# Side-chain replacements in a minibinder directed at succinate–CoA ligase

The target was the alpha subunit of ADP-forming succinate–CoA ligase, an enzyme that couples succinyl-CoA cleavage to ATP synthesis. The site comprised a helical surface and neighbouring loops, where proline and phenylalanine rings lay among charged side chains.

Target sequence: MILLNEKTRAIVQGITGRQGSFHTKKMLEAGTKIVGGVTPGKGGQEVHGVPVFDTVKEAVDETNANASVIFVPAPFAKDAVFEAMDSGIELIVVITEHIPVHDTMEFVNYAEDYGAKIIGPNTPGIASPKVGKLGIIPMEVLSEGNVGIVSRSGTLTYEVANQIKSFGVSTCVGIGGDPIVGLSYVDILKMFEEDKETEAVVLIGEIGGSAEERAAEYIKEMSKPVIAYIAGRSAPEGKRMGHAGAIIEGGKGTAKSKMEALKKAGAYVANSIIDIPKILEEIL

Starting minibinder, 87 residues: MTVLEKLAHNMRFSIRYVRNAVENIEEDPELLKDEEYFGDVGALLKYGEKLIKAAEQVPELADELEELKELYDALKKMYDEAKAKRY

In silico complex, binder last:
């Protein structure tokens, strides 16, 4: 498993909000070590038995937290990420959608200086079935196993995870659907290549941008097999597919362009989701 | 960290949160119509008040205190105006 493991001790920033409270309950039910929550002005409260602090620094000092999942509203998200990084949090999962691109550029640019890894923004988060989840991935579509999943698609990730349930998942990572994200496909693929539990990786892409083509460059160097599926294959040029990162511009970001790059890199390109488990059966 | 260092740390982040809230609301006053955001601004103001009181007797934090007070007053005015419109 990568990033989320048995040493992970997480806080929830925005724990007192509707989504933060709801998903804290779900993460606890999944077995995740949620050790605290943070909402300025609400220190001393509890949410689902989890103590709430005014600041991330107070939470870290009291609980030895090393991860944070962020559910704060978009206008506060940048400040929440900087607070986590400055307090020594090593893994930051940014669920929040609609964060201004400039705000994302700021906190992503400084993450390395703070020694932090950022998943998202606009992600369902991360799940390692042996230990739980940070975010909103429904655990019922997952089982323990040896297939890594890396995706920037929201809805298809759950369907693919369910289709490969007989093989099981080591870690499922949503890198996020925004134009700028923290950890990239390449970053996640490197971690899966080194992970002893992961024997194959499913890469779920979408039309738009060039992230999958860049991932293909690294895939050429990998020893572990990659099965790729690209969503949005019938979208016309210039059409939005539900998030800003799915916009096709100037002949770049097409499903054809991405599939060609991935196939040339040695990935097994699936034509439909139901083909993914068939490919896995042949190569594992 | 010492007590002074912890207070300075918390004031620095409160200053960032309050400044950002003021700037965002100035650009989009509709943000205060959202119930969750409105509640979070209220909580931020409550915490800012605690920090201002703690720092009033700490000369080493006079610059931070002045900055936080200015931002707090600006945000509180926006908040109180929005609150009055809800009734």
């Amino acid at each position: 498993m990568i990033l989320l493991n048995e040493k992970t001790r997480a806080i929830v920033q925005g724990i007192t909000g509707r989504q933060g409270s709801f998903h804290t309950k779900k993460m606890l039910e999944a077995g995740t070590k949620i050790v605290g929550g943070v909402t300025p002005g609400k220190g001393g409260q509890e949410v689902h038995g989890v103590p709430v602090f005014d600041t991330v620094k107070e939470a870290v000092d009291e609980t030895n937290a090393n991860a944070s999942v962020i559910f704060v509203p978009a206008p506060f998200a940048k400040d929440a990420v900087f607070e986590a990084m400055d307090s020594g949090i090593e893994l930051i999962v940014v669920i929040t959608e609609h964060i201004p691109v400039h705000d994302t550029m700021e906190f992503v640019n400084y993450a390395e200086d703070y020694g932090a890894k950022i998943i998202g923004p606009n992600t369902p988060g991360i799940a390692s079935p042996k230990v739980g989840k940070l975010g909103i991935i429904p655990m019922e579509v997952l089982s323990e196993g040896n297939v890594g999943i890396v995706s920037r698609s929201g809805t298809l990730t759950y369907e693919v995870a369910n289709q490969i349930k007989s093989f099981g998942v080591s870690t499922c990572v949503g890198i996020g659907g925004d134009p700028i994200v923290g950890l990239s496909y390449v970053d996640i693929l490197k971690m899966f290549e080194e992970d002893k539990e992961t024997e194959a990786v499913v890469l779920i892409g979408e039309i738009g941008g060039s992230a999958e083509e860049r991932a293909a460059e690294y895939i050429k160097e990998m020893s572990k097999p990659v099965i790729a599926y690209i969503a949005g294959r019938s979208a016309p040029e210039g059409k939005r597919m539900g998030h800003a990162g799915a916009i096709i511009e100037g002949g770049k970001g097409t499903a054809k362009s991405k599939m060609e790059a991935l196939k040339k890199a040695g990935a097994y390109v699936a034509n439909s989701i139901i083909d993914i488990p068939k490919i896995l059966e042949e190569i594992l | 960290m010492t007590v002074l260092e912890k207070l300075a740390h918390n004031m620095r982040f409160s200053i960032r949160y309050v400044r950002n809230a003021v700037e965002n609301i100035e650009e989009d006053p509709e943000l205060l119509k959202d119930e969750e955001y409105f509640g979070d601004v209220g909580a931020l103001l409550k915490y800012g008040e605690k920090l201002i009181k703690a720092a009033e007797q700490v000369p080493e934090l006079a610059d931070e205190l002045e900055e936080l007070k200015e931002l707090y007053d600006a945000l509180k005015k926006m908040y109180d105006e929005a609150k009055a419109k809800r009734y």

All structures and effects on binding were computational predictions, and none was measured. Initially, the binder's first helix lay against target Asp79, Phe82, Glu83 and Asp86, while its third helix ran from target Pro75 and Phe76 to Pro40 and Asp54. Each design was made from, and compared with, the best sequence so far, termed the template. All replacements were in the binder.

## 1. Leucine 44 to methionine

Leu44, in the third helix, rested against target Phe76. Its replacement with methionine was predicted to be strongly deleterious, and the starting sequence remained the template. The binder could not be placed reliably on the target. Methionine is also hydrophobic, but its flexible, unbranched chain may have fitted the ring less well.

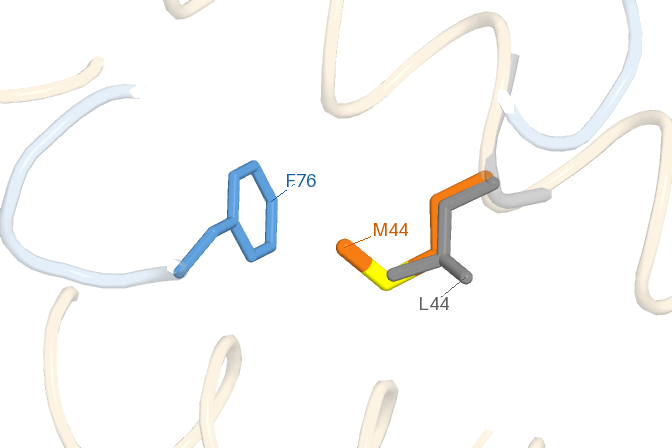
Leucine 44 to methionine near target Phe76, superimposed on the template's pose, with the old side chain gray, the new one orange and the target residue blue. These views use one predicted model apiece and draw its polar contacts as dashes; the text counts only contacts that most of the models share.

## 2. Glycine 48 to valine

Gly48, one helical turn further along, had no consistent contact with the target. With valine there, predicted affinity increased greatly, and this design became the template. Val48 likewise made no stable contact, but binder Val41 now met target Phe76. Because glycine tends to destabilise helices and leave gaps between them, valine may have acted indirectly by steadying the third helix.

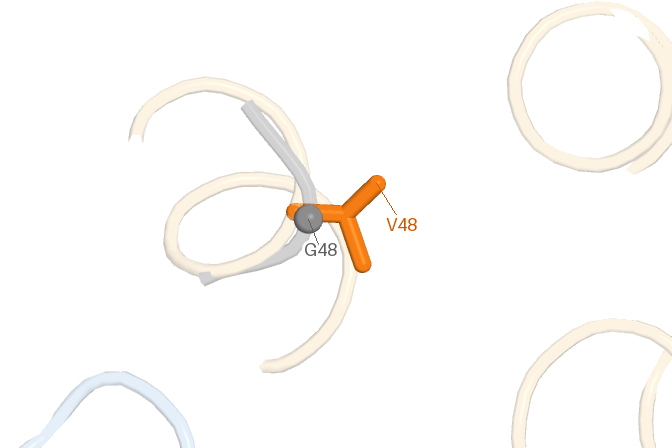
Glycine 48 to valine, with no target residue near enough to be shown.

## 3. Phenylalanine 13 to histidine and tyrosine 17 to glutamate

In the first helix, Phe13 lay against target Phe82, Glu83 and Asp86, while Tyr17 touched target Phe76 and Asp79 and hydrogen-bonded to Glu83. The double replacement ranked far worse and was discarded. The binder moved, placing His13 against target Gly209 and Ser210, and Glu17 near the similarly charged target Glu213. Lost aromatic surface and repulsion from the acidic helix could both have disfavoured the original position.

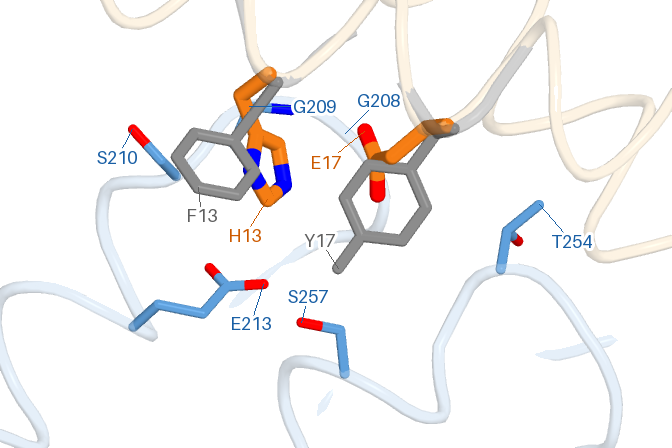
Phenylalanine 13 to histidine and tyrosine 17 to glutamate near target Gly209, Ser210 and Glu213, with the template superimposed on the new pose.

## 4. Leucine 44 to phenylalanine

This design put an aromatic ring in place of Leu44, the neighbour of target Phe76. Predicted affinity decreased sharply, and no dependable binding mode emerged. Although aromatic rings can pair favourably, this result and that for methionine suggested that leucine's shape mattered beyond its hydrophobicity.

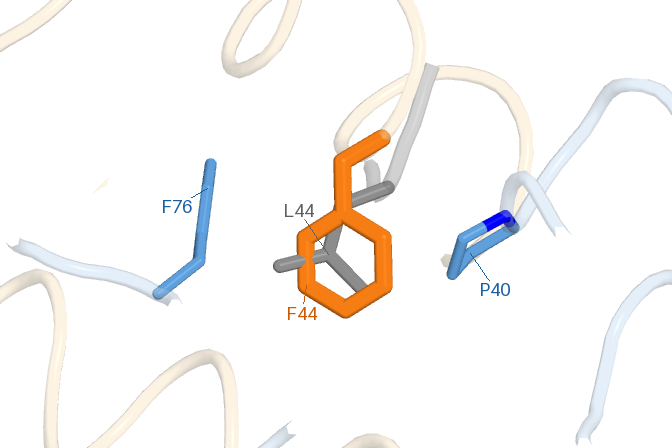
Leucine 44 to phenylalanine beside target Pro40 and Phe76.

## 5. Phenylalanine 13 and arginine 16 to glutamate

Both binder residues touched target Phe82; Phe13 also met target Glu83 and Asp86, and Arg16 formed a salt bridge with target Asp79. Introducing the glutamates was predicted to be highly deleterious. The geometry of the complex became uncertain, plausibly because negative charges had replaced a ring and a complementary positive charge opposite an acidic surface.

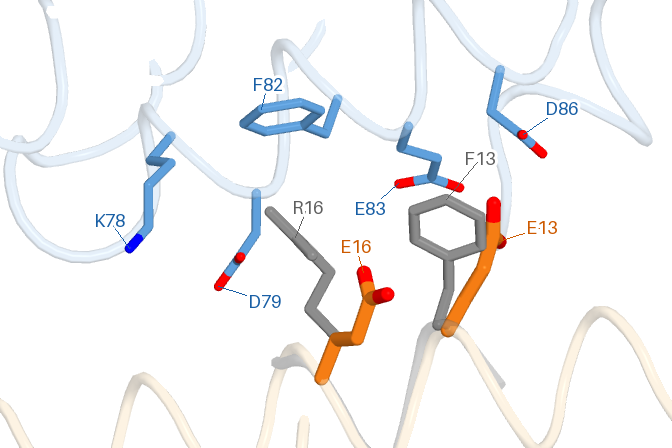
Phenylalanine 13 and arginine 16 to glutamate, superimposed on the template's pose, near target Asp79, Phe82, Glu83 and Asp86.

## 6. Tyrosine 47 to glutamate

Tyr47, in the third helix, covered the target loop residues Pro40, Gly41, Asp54 and Thr55. The glutamate design ranked far below the template. It settled elsewhere, with Glu47 forming a salt bridge to target Arg152, touching Gly208 and approaching the acidic Glu206. At the original site, a carboxylate probably offered less packing surface than the ring and was repelled by target Asp54.

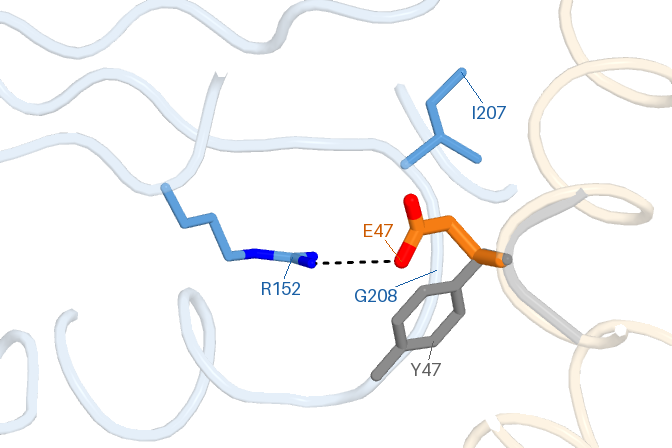
Tyrosine 47 to glutamate near target Arg152, Ile207 and Gly208, with the template superimposed on the new pose.

## 7. Glutamate 36 to serine and alanine 43 to phenylalanine

In the third helix, Glu36 hydrogen-bonded to the backbone of target Arg18, and Ala43 grazed the target loop from Pro40 to Lys42. Together, the replacements greatly decreased predicted affinity. No reliable arrangement was obtained. Serine may have been too short for the hydrogen bond, or phenylalanine too large for the space beside the loop.

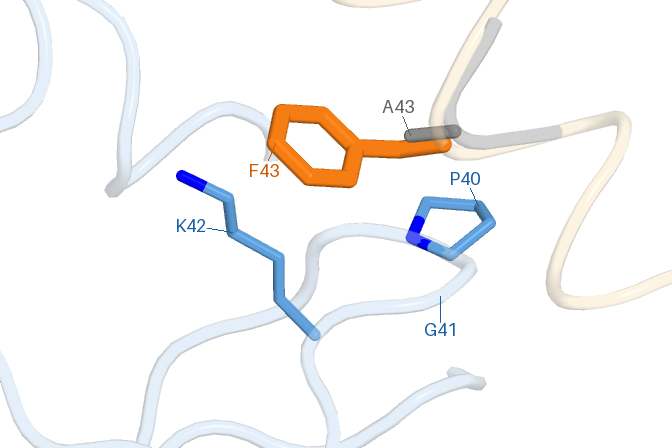
Alanine 43 to phenylalanine beside target Pro40, Gly41 and Lys42.

## 8. Alanine 43 to leucine

Here Ala43, in light contact with target Pro40, Gly41 and Lys42, was replaced alone. Leucine was predicted to be strongly deleterious, and left the binder without a well-defined position. Enlarging this residue was thus sufficient for a large loss, suggesting that alanine's sparse contacts did not signify room to fill.

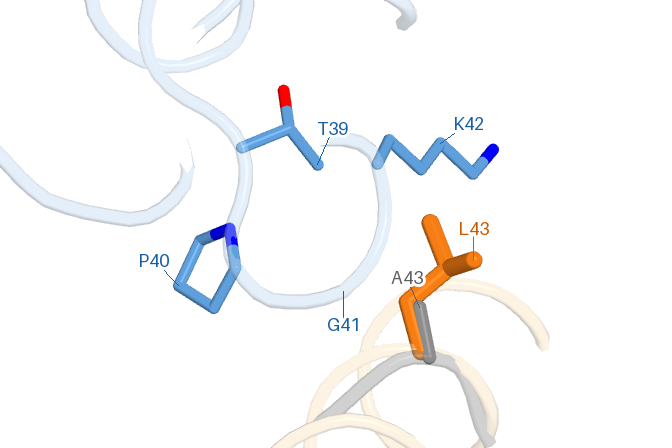
Alanine 43 to leucine, superimposed on the template's pose, beside target Thr39 to Lys42.

## 9. Glutamate 36 to aspartate and tyrosine 37 to tryptophan

Binder Glu36 reached the backbone of target Arg18, while binder Tyr37 lay on target Pro75 and Phe76. This design ranked much worse and was not retained. Trp37 kept those partners and added target Pro73, and binder Ala21 and Asn24 gained packing against target Phe76 and Pro75, respectively. However, Asp36 only brushed target Arg18, and binder Leu44 lost target Phe76. The larger ring may have disturbed the neighbouring packing, although the two replacements could not be separated.

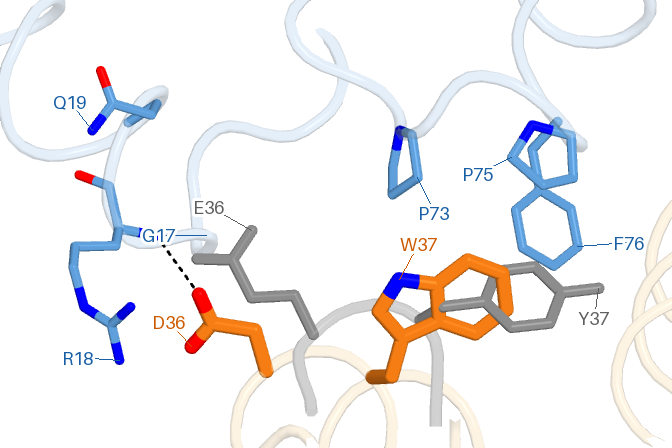
Glutamate 36 to aspartate and tyrosine 37 to tryptophan near target Arg18, Pro73, Pro75 and Phe76.

## 10. Arginine 16 to isoleucine and asparagine 20 to tyrosine

These first-helix residues both engaged target Asp79, Arg16 through a salt bridge and Asn20 through a hydrogen bond. Replacing them caused a large decrease in predicted affinity, and no trustworthy complex resulted. The target carboxylate had presumably lost well-placed polar partners and faced more hydrophobic groups instead.

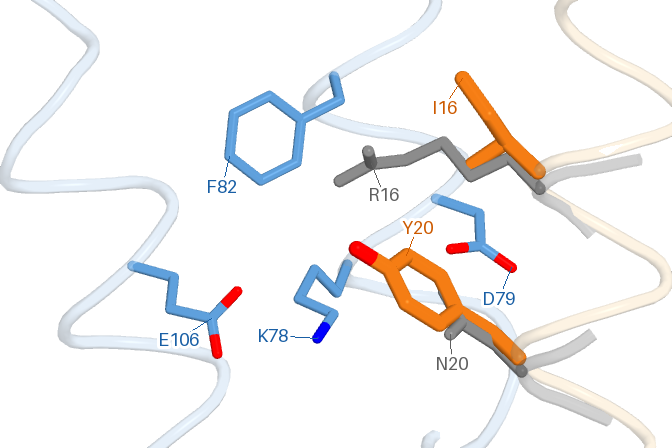
Arginine 16 to isoleucine and asparagine 20 to tyrosine near target Lys78, Asp79 and Phe82.

## 11. Glutamate 36 to serine and aspartate 40 to isoleucine

Glu36 bonded to the target backbone at Arg18, and binder Asp40, a turn away, sat against target Pro73 and Phe76. The pair of replacements was predicted to be severely deleterious. The binder's placement was unresolved, so contacts offered no explanation. Isoleucine might seem suited to these nonpolar neighbours, but its branched shape, the shortening at position 36, or both may have interfered.

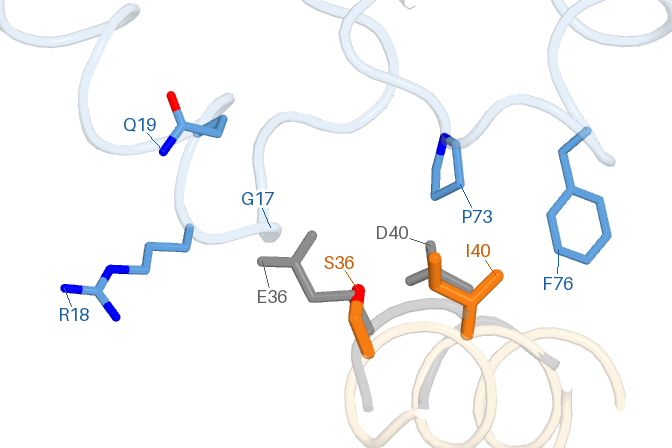
Glutamate 36 to serine and aspartate 40 to isoleucine near target Arg18, Pro73 and Phe76.

## 12. Histidine 9 to tyrosine and glutamate 36 to aspartate

His9, in the first helix, touched target Lys57, while Glu36 met the backbone of target Arg18. The combination was predicted to be beneficial and joined Val48 in the template. Tyr9 preserved the lysine contact and added packing and a hydrogen bond with target Asp86. Asp36 formed a salt bridge with target Arg18, and binder Asn24 and Tyr37 gained packing against target Pro75 and Pro73, respectively. Either replacement could have contributed. Asp36 had made no such bridge alongside Trp37, so its role appeared to depend on context.

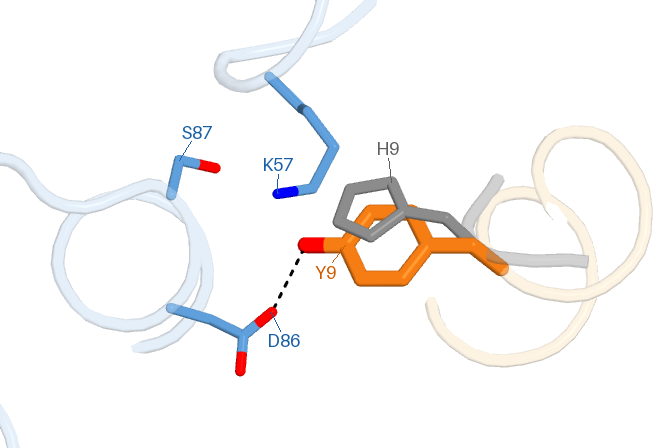
Histidine 9 to tyrosine beside target Lys57, Asp86 and Ser87.

## 13. Tyrosine 17 to glutamine and aspartate 36 to glutamate

Tyr17 rested on target Phe76 and Asp79, hydrogen-bonding to target Glu83 and the backbone of Asp79 and Ala80; binder Asp36 paired with target Arg18. The resulting design ranked far worse and had no convincing bound orientation. Since earlier templates had accommodated Glu36, loss of the tyrosine ring was the likelier cause, though it was not tested alone.

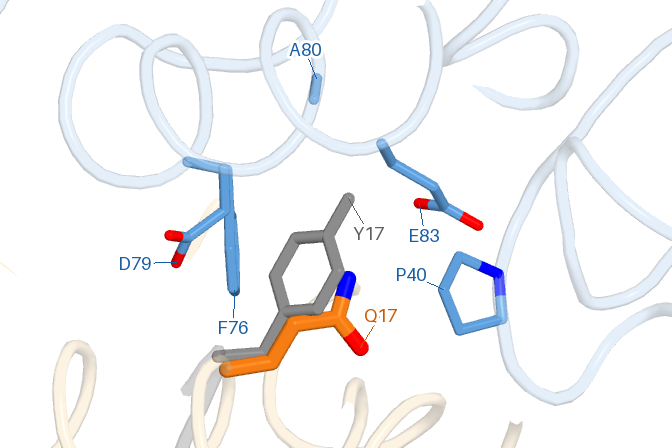
Tyrosine 17 to glutamine among target Phe76, Asp79, Ala80 and Glu83.

## 14. Asparagine 24 to histidine and valine 41 to leucine

Asn24, in the first helix, touched target Pro75 and hydrogen-bonded to its backbone, while Val41, in the third, contacted target Phe76. Predicted affinity increased, and both replacements entered the template. His24 maintained the proline interactions and added a hydrogen bond to target Asp103. Leu41 stayed against target Phe76, and binder Asn20 gained packing with target Asp79. Histidine's longer reach and leucine's greater helix propensity were both plausible contributors.

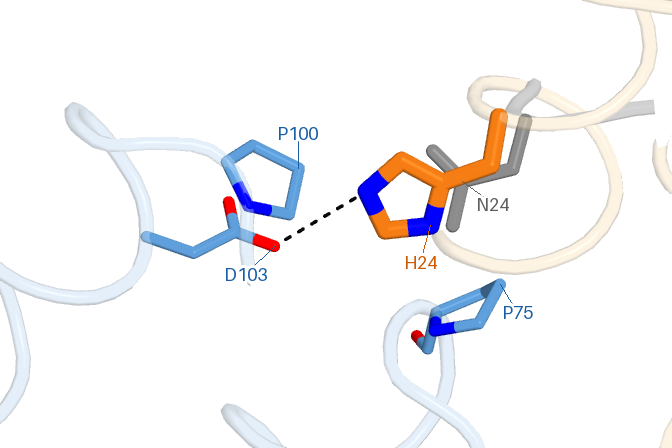
Asparagine 24 to histidine beside target Pro75, Pro100 and Asp103.

## 15. Aspartate 36 to alanine and alanine 43 to threonine

Asp36 held the salt bridge to target Arg18, and binder Ala43 lay against target Lys42. Replacing both decreased predicted affinity substantially, leaving the template unchanged. Ala36 only skimmed target Pro73, while Thr43 still met target Lys42. Binder Lys6 and Tyr9 gained contacts with target Glu58 and Ser87, respectively. However, binder Arg16 lost its bridge to target Asp79, Phe13 parted from target Phe82, and Tyr37 from target Pro73. Removing the charge or enlarging position 43 may have shifted the whole interface.

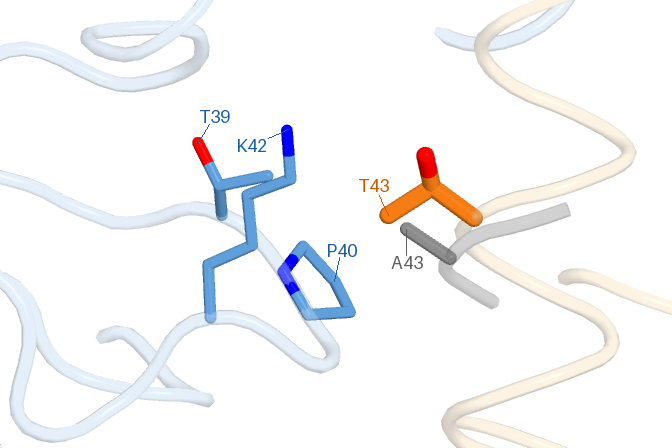
Alanine 43 to threonine beside target Thr39, Pro40 and Lys42.

## The best design and the preferences of the site

Design 14 was the best overall, ranking far better than the start, with a confidently predicted interface. It combined histidine 9 to tyrosine, asparagine 24 to histidine, glutamate 36 to aspartate, valine 41 to leucine and glycine 48 to valine.

Final sequence: MTVLEKLAYNMRFSIRYVRNAVEHIEEDPELLKDEDYFGDLGALLKYVEKLIKAAEQVPELADELEELKELYDALKKMYDEAKAKRY

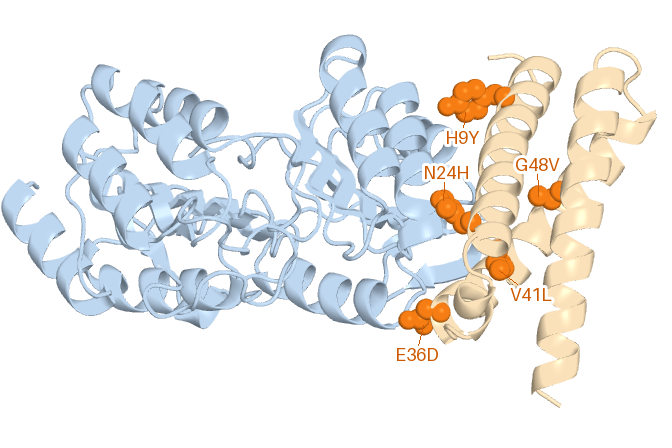
The final complex, with the target pale blue, the binder pale orange and the side chains that differ from the start as orange spheres.

Along the binder's first helix, the predictions favoured aromatic residues and hydrogen-bond donors opposite the target's acidic surface. Binder Tyr9, Phe13 and Tyr17 covered the region around target Phe82, Glu83 and Asp86. Binder Arg16 and Asn20 supplied polar partners for target Asp79, and His24 spanned target Pro75 and Asp103.

Along the third helix, they favoured enclosing target Phe76 with Tyr37, Asp40, Leu41 and Leu44, together with an acidic residue at position 36 facing target Arg18. Alanine at 43 and tyrosine at 47 suited the target's Pro40 loop, and valine was preferred to glycine at 48 despite lying outside the direct interface.

The predictions argued against glutamate at binder position 47, added bulk at 43, and methionine or phenylalanine at 44. On the weaker evidence of paired replacements, they also disfavoured acidic residues at 13, 16 and 17, removal of Tyr17 or of the partners of target Asp79, serine or alanine at 36, tryptophan at 37 and isoleucine at 40.